Nanobody substitutions against a PqqD family protein

The target is a PqqD family protein from an Acidobacteriota bacterium: MIAITPATVLRRRSDVRYRRIEGEAVVLRQSAAEVLVLNEVGASVLDLADGERSVGEWIDALAEEYEGNSITLARDVLAFAAELAEAGLLEPVAGRSEP

The starting nanobody, numbered sequentially rather than by an antibody scheme: QVQLQESGGGLVQAGESLRLSCAASGGTSSLERMGWFRQAPGKEREFVASISLRTGIIYAMDFVKGRFTISRDNSKNTLYLQMNSLKPEDTAVYYCAAALELRFSPDPSYFDYWGQGTQVTVSS

A model of the two together, with the target as the first chain:
């Protein structure tokens, strides 16, 4: 299991396709022939996982619209990233996620 | 020990709604995920939906979209499944399940605790 840190860059796995519908994401995992629906929180994390931005950059972007505790936001975003990676929806970009 | 108790099942007509509840008690602070499965006669137990207790991320099977909504009441350690527009093929025993690990999987083996189930019967 690769550790997720603010330096980690994540992308949607190549066998994952999704479409936003009414705030949710309908997600197809082509290699597993599996269709899932993620709520708005999960869908937003999928949008952010473009293979270009680090999780730290996600936190920074979300913080511009978030008035709460920045430490709490960072913990939540790291947990979101880890959860979706463990679910097989995201993967780290090679050479960019190593500490 | 975590204990899960479902309620709210019953007999309804096609097109009607039901709301299932699952009350969790015991060492619930260690739980990372709660969800619903269902099992129709002669079939394998099927994943319906789950919610991460840490993140609020919901995963659901596609047959659920637009009809079933999973939610929770944190103050009561209670999980809900709102089932609208019920169809005869939704007839099954519905089980509440809980997991100690953050990892999501629709496979029942990834869930550590189970309720006894509540019967939902939808007549045409």
């Amino acid at each position: 299991m690769i550790a997720i840190t603010p330096a980690t860059v994540l992308r949607r796995r190549s066998d994952v396709r999704y479409r936003r519908i009414e705030g949710e994401a309908v997600v197809l995992r082509q290699s597993a022939a599996e269709v899932l629906v993620l709520n708005e929180v999960g869908a937003s994390v999928l949008d952010l996982a473009d293979g270009e931005r680090s999780v730290g950059e996600w936190i920074d972007a979300l913080a511009e619209e978030y008035e709460g505790n920045s430490i709490t936001l960072a913990r939540d975003v790291l947990a979101f990233a880890a959860e979706l990676a463990e679910a097989g929806l995201l993967e780290p970009v090679a050479g960019r996620s190593e500490p | 020990q975590v204990q899960l108790q479902e309620s709210g099942g019953g007999l309804v007509q096609a097109g009607e709604s039901l709301r299932l509840s699952c009350a969790a008690s015991g060492g619930t602070s260690s739980l990372e995920r709660m969800g619903w499965f269902r099992q129709a006669p002669g079939k394998e137990r099927e994943f319906v939906a789950s919610i991460s207790l840490r993140t609020g991320i919901i995963y659901a099977m596609d047959f659920v979209k637009g009809r079933f909504t999973i939610s929770r009441d944190n103050s009561k350690n209670t999980l809900y499944l709102q089932m609208n527009s019920l169809k005869p093929e939704d007839t099954a025993v519905y089980y509440c399940a809980a997991a100690l690990e953050l990892r999501f999987s629709p496979d029942p083996s990834y869930f550590d605790y189970w309720g006894q189930g509540t019967q939902v019967t939808v007549s045409s």

All structures and effects on binding described here are computed predictions, not laboratory measurements.

Would Ser52Lys make the starting binder better? Prediction: probably not; it looks far worse. Ser52, in the binder's CDR2 loop, hydrogen-bonds to Glu83 on a target helix. Lysine offers a complementary charge, yet the mutant has no reliable placement on the target, perhaps because the side chain is too long for this spot.

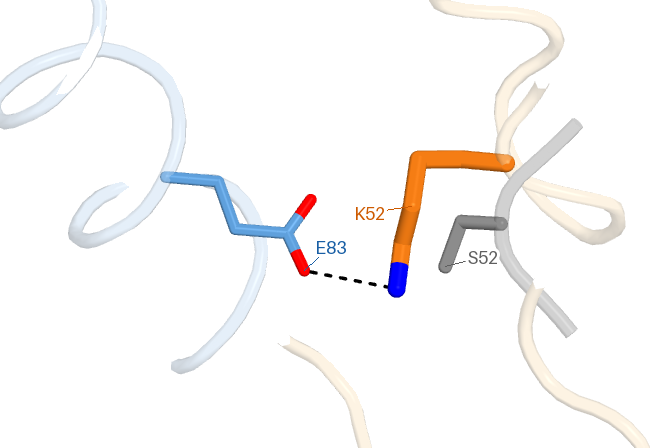
Ser52Lys beside target Glu83, with the old side chain gray, the new one orange and target residues blue. Throughout, dashed lines are the polar contacts of just the one model drawn; the text counts only contacts that most of the models share.

What happens to binding in the Ile58Phe + Pro106Phe mutant? Prediction: it likely drops sharply. Ile58, in CDR2, lies against target Asn39 and makes backbone hydrogen bonds to it, while Pro106, in CDR3, grazes target Glu34. With two bulky rings added, the binding arrangement becomes uncertain, and neither substitution can be singled out as the cause.

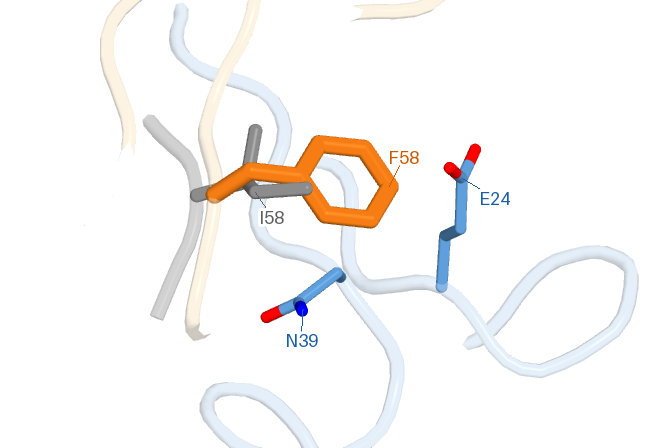
Ile58Phe laid onto the earlier pose, near target Glu24 and Asn39.

Does Pro106Glu make the binder–target association less stable? Prediction: yes, much less stable. Proline's light contact with target Glu34 gives way to a complex that cannot be modelled with confidence. Repulsion between neighboring carboxylates is a plausible reason.

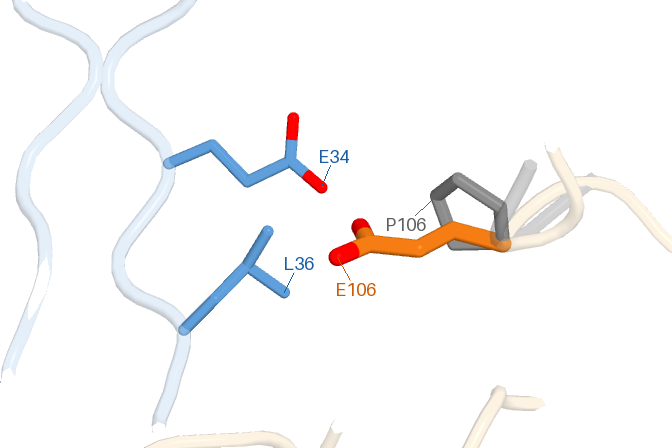
Pro106Glu laid onto the earlier pose, near target Glu34 and Leu36.

True or false: with Tyr59Gly, the binder no longer binds as well as the running best. Prediction: true, it binds far less well. The ring of Tyr59, in CDR2, rests on target Leu38, Glu83, Leu84 and Ala87, spanning a strand and the helix. Glycine has no side chain to fill that space, which may be why no dependable pose emerges.

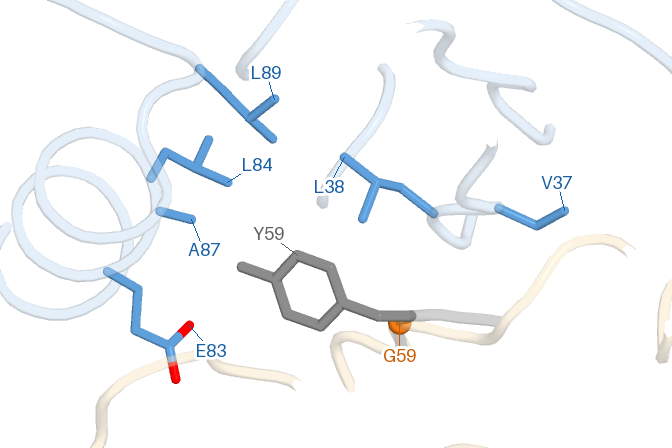
Tyr59Gly among target Leu38, Glu83, Leu84 and Ala87.

Would Thr55Ser make the binder better? Prediction: probably not; it looks worse. Thr55, in CDR2, hydrogen-bonds to target Glu83 and fits against target Ala79 and Phe80. Serine keeps the hydroxyl but lacks the methyl group, and the mutant's placement is doubtful, suggesting that the nonpolar contact matters.

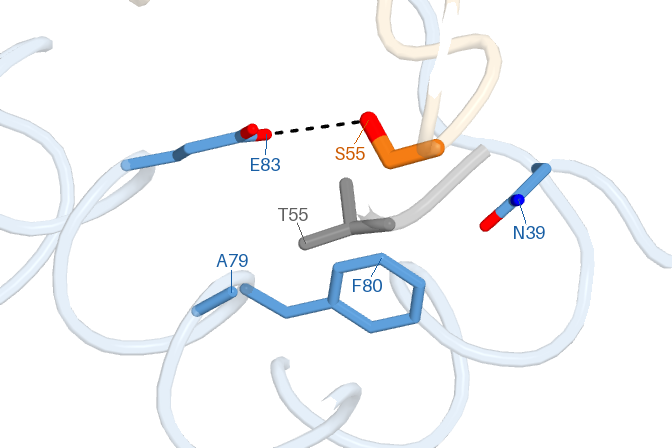
Thr55Ser near target Ala79, Phe80 and Glu83.

What happens to binding in the Pro106Thr mutant? Prediction: it likely goes up. Threonine, like proline, only brushes target Glu34, so the contacts at this position do not explain the gain. Removing proline's backbone constraint may let CDR3 settle differently. This mutant becomes the running best.

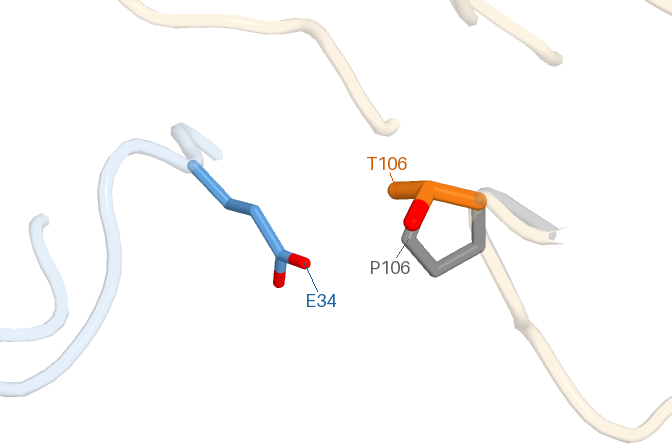
Pro106Thr near target Glu34, with the old binder laid onto the new pose.

Does Arg33Glu + Tyr110Asp make the association less stable? Prediction: no, it becomes more stable. This is surprising, because Arg33, in CDR1, forms a salt bridge with target Glu83, whereas the new glutamate has no lasting contact. Neither does CDR3 position 110, before or after.

The interface rearranges, however. Binder Ile57 and Tyr59 lose contacts with target Glu83, binder Tyr59 and Met61 gain contacts with target Glu34, and binder Phe104 trades target Glu34 for Leu36. This reseating may outweigh the lost salt bridge, though the credit cannot be divided between the substitutions. Both join the running best.

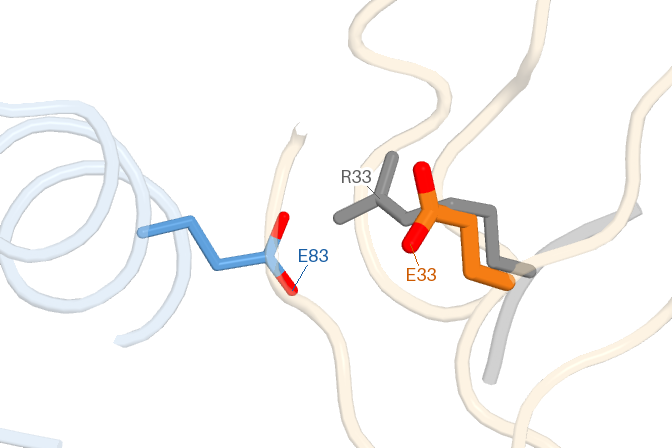
Arg33Glu beside target Glu83.

True or false: with Thr55Ser + Phe111Tyr, the binder no longer binds as well as the running best. Prediction: true, it binds much less well. Binder Thr55 now lies against target Ala79, Phe80 and Glu83. Serine retains the hydrogen bond to Glu83 but packs only against Phe80. Position 111, in CDR3, makes no consistent contact with either ring. The reduced packing fits the earlier serine result, although the tyrosine may also contribute.

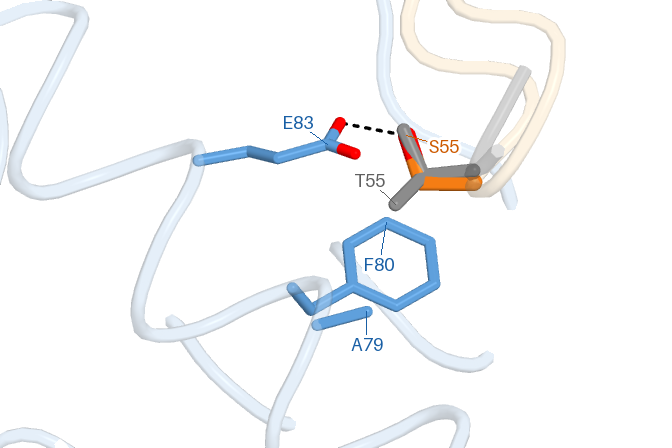
Thr55Ser beside target Ala79, Phe80 and Glu83.

Would Thr55Tyr make the binder better? Prediction: probably not; it looks far worse, and no convincing pose is found. Tyrosine carries its hydroxyl at the far end of a large ring, so it probably cannot reproduce threonine's close fit to the target helix and hydrogen bond to target Glu83.

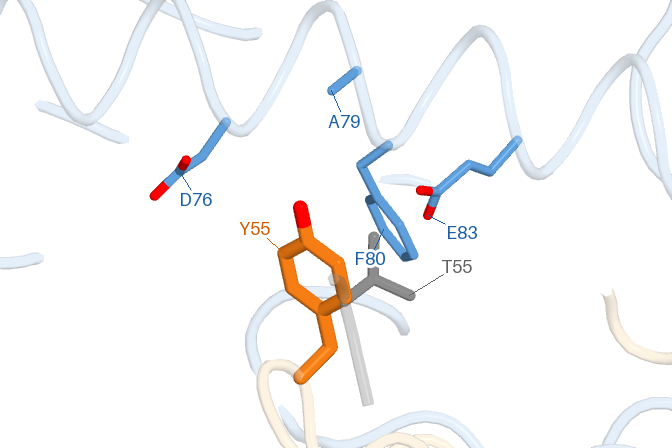
Thr55Tyr near target Asp76, Ala79, Phe80 and Glu83.

What happens to binding in the Thr55Ile + Tyr59Ile mutant? Prediction: it likely falls steeply. The binder adopts a different pose. Its position 55 leaves target Ala79, Phe80 and Glu83 for Val41, Leu73 and Asp76, while its position 59 moves from target Glu34 and Leu36 to Leu36 and Leu38. Both substitutions remove a hydroxyl, and the new greasy contacts apparently fail to compensate for the arrangement that is lost.

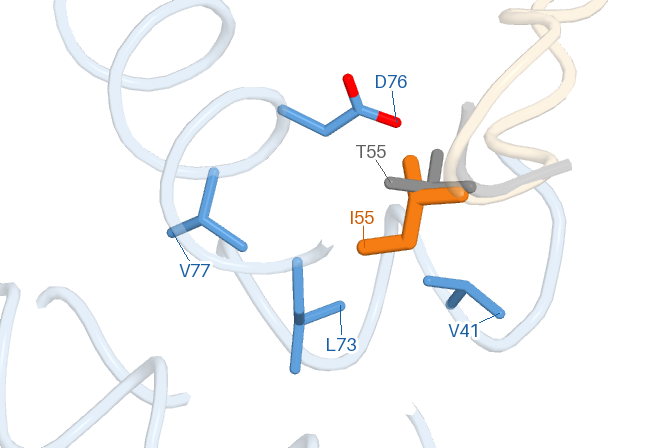
Thr55Ile near target Val41, Leu73 and Asp76, with the old binder laid onto the new pose.

Does Tyr59His + Ala99Gly make the association less stable? Prediction: no, it becomes more stable. Histidine preserves tyrosine's packing against target Glu34 and Leu36 and adds hydrogen bonds to target Arg29 and Glu34. Its ring can both donate and accept hydrogen bonds, which suits these oppositely charged strand residues. Binder Met61 also gains contact with target Ala33. Position 99, in CDR3, has no steady contact either way, so histidine is the likelier contributor, but it is not tested alone. Both substitutions enter the running best.

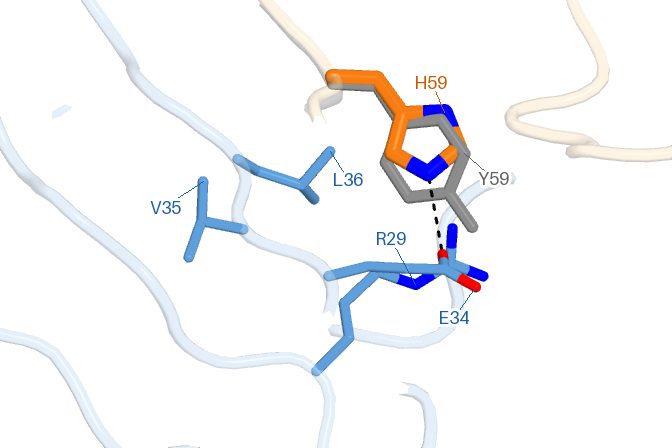
Tyr59His beside target Arg29, Glu34 and Leu36.

True or false: with Ile58Leu, the binder no longer binds as well as the running best. Prediction: false; it binds about as well. Binder Ile58 now pairs its backbone with that of target Val37. Leucine keeps this hydrogen bond and adds some packing against Val37, without evident benefit, perhaps because the backbone does most of the work. The running best keeps isoleucine.

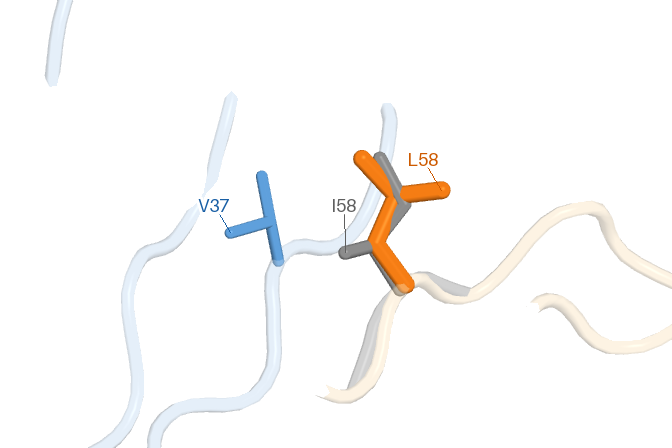
Ile58Leu beside target Val37.

Would His59Tyr + Thr106Pro make the binder better? Prediction: probably not; it looks worse. Both restore starting residues. Tyrosine still packs against target Glu34 and Leu36 and hydrogen-bonds to Glu34, but misses target Arg29. Proline merely skims target Glu34, where threonine now makes fuller contact. Binder Met61 also loses target Ala33 and Glu34, and binder Phe104 loses a backbone hydrogen bond to target Arg29. A looser hold on this region plausibly explains the decline, so His59 and Thr106 stay.

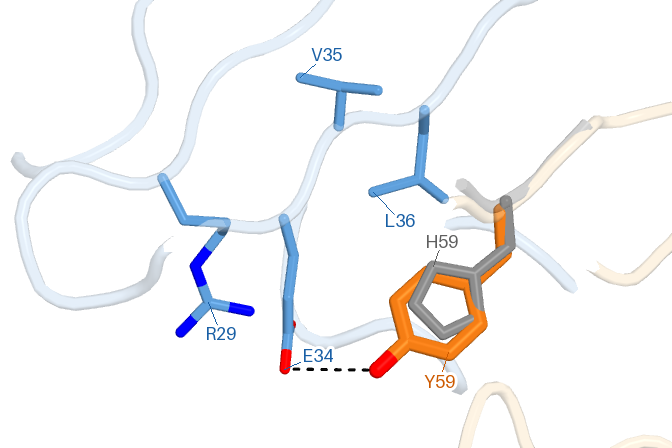
His59Tyr beside target Arg29, Glu34 and Leu36.

What happens to binding in the Ser52Gly mutant? Prediction: it likely goes down. Glycine cannot supply serine's hydrogen bond to target Glu83, and binder Phe104 loses its contact with that residue too. Taken with the lysine result, this suggests that the position needs a short hydrogen-bond donor.

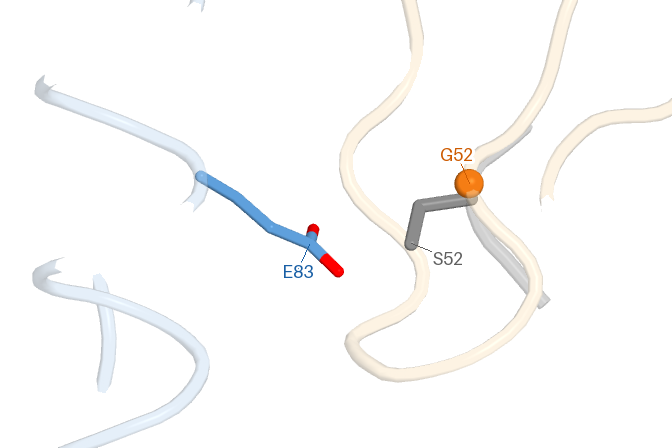
Ser52Gly beside target Glu83.

Does Thr106Leu make the association less stable? Prediction: no, stability is about the same. Leucine lies against target Glu34 just as threonine does, so the hydroxyl seems dispensable here. The running best retains threonine.

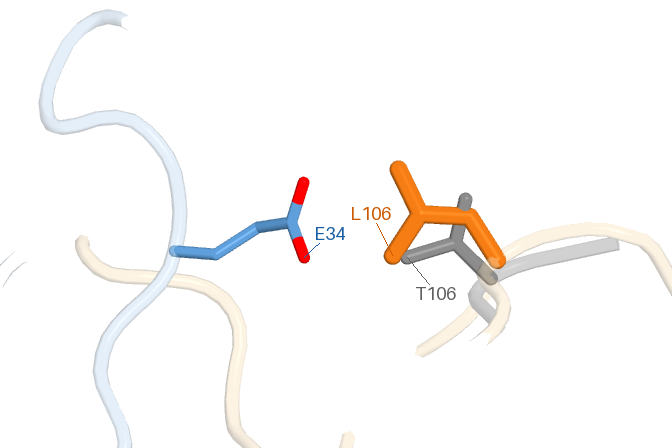
Thr106Leu beside target Glu34.

True or false: with Thr55Ile, the binder no longer binds as well as the running best. Prediction: true, it binds far less well. Isoleucine still contacts target Ala79, Phe80 and Glu83, but cannot hydrogen-bond to Glu83. Binder Ile57 also loses target Leu38, and binder Phe104 loses target Glu83. Since serine lacks the methyl and isoleucine the hydroxyl, the site appears to need both of threonine's features.

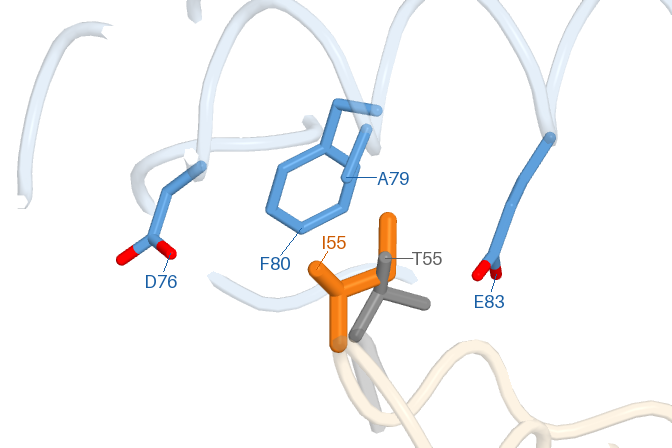
Thr55Ile near target Asp76, Ala79, Phe80 and Glu83.

The best design overall carries Arg33Glu + Tyr59His + Ala99Gly + Pro106Thr + Tyr110Asp, and is predicted to bind far better than the start, with a confidently modelled interface: QVQLQESGGGLVQAGESLRLSCAASGGTSSLEEMGWFRQAPGKEREFVASISLRTGIIHAMDFVKGRFTISRDNSKNTLYLQMNSLKPEDTAVYYCAAGLELRFSTDPSDFDYWGQGTQVTVSS

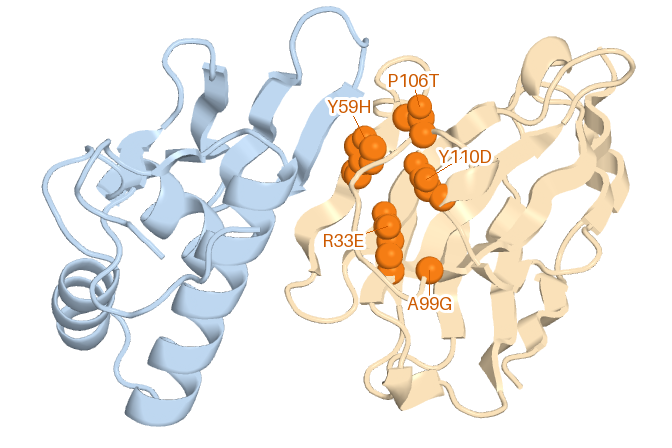
The final complex, with the target pale blue, the binder pale orange and side chains that differ from the start as orange spheres.

The predictions favor a binder that holds both the target's helix and its neighboring strands. At the helix, they favor short hydroxyl side chains for target Glu83: serine at binder position 52, and threonine at 55, which also fits against target Ala79 and Phe80. Binder Ile57 covers target Leu38, Phe80 and Leu84, and binder Phe104 spans target Leu36 and the helix, though neither is varied here.

Along the strand edge, binder residues 58, 60 and 62 pair their backbones with target Val37, Val35 and Ala33, and either isoleucine or leucine serves at 58. Binder position 59 appears best suited by histidine, a compact polar ring that reaches target Arg29 and Glu34. At binder position 106, uncharged threonine and leucine do equally well.

The predictions argue against lengthening or removing the side chain at binder position 52, replacing Thr55 with serine, isoleucine or tyrosine, emptying position 59, or putting glutamate or proline at 106. Charge pairing alone is a poor guide: the best design gives up a salt bridge to target Glu83 and even tolerates binder Glu32 close to it.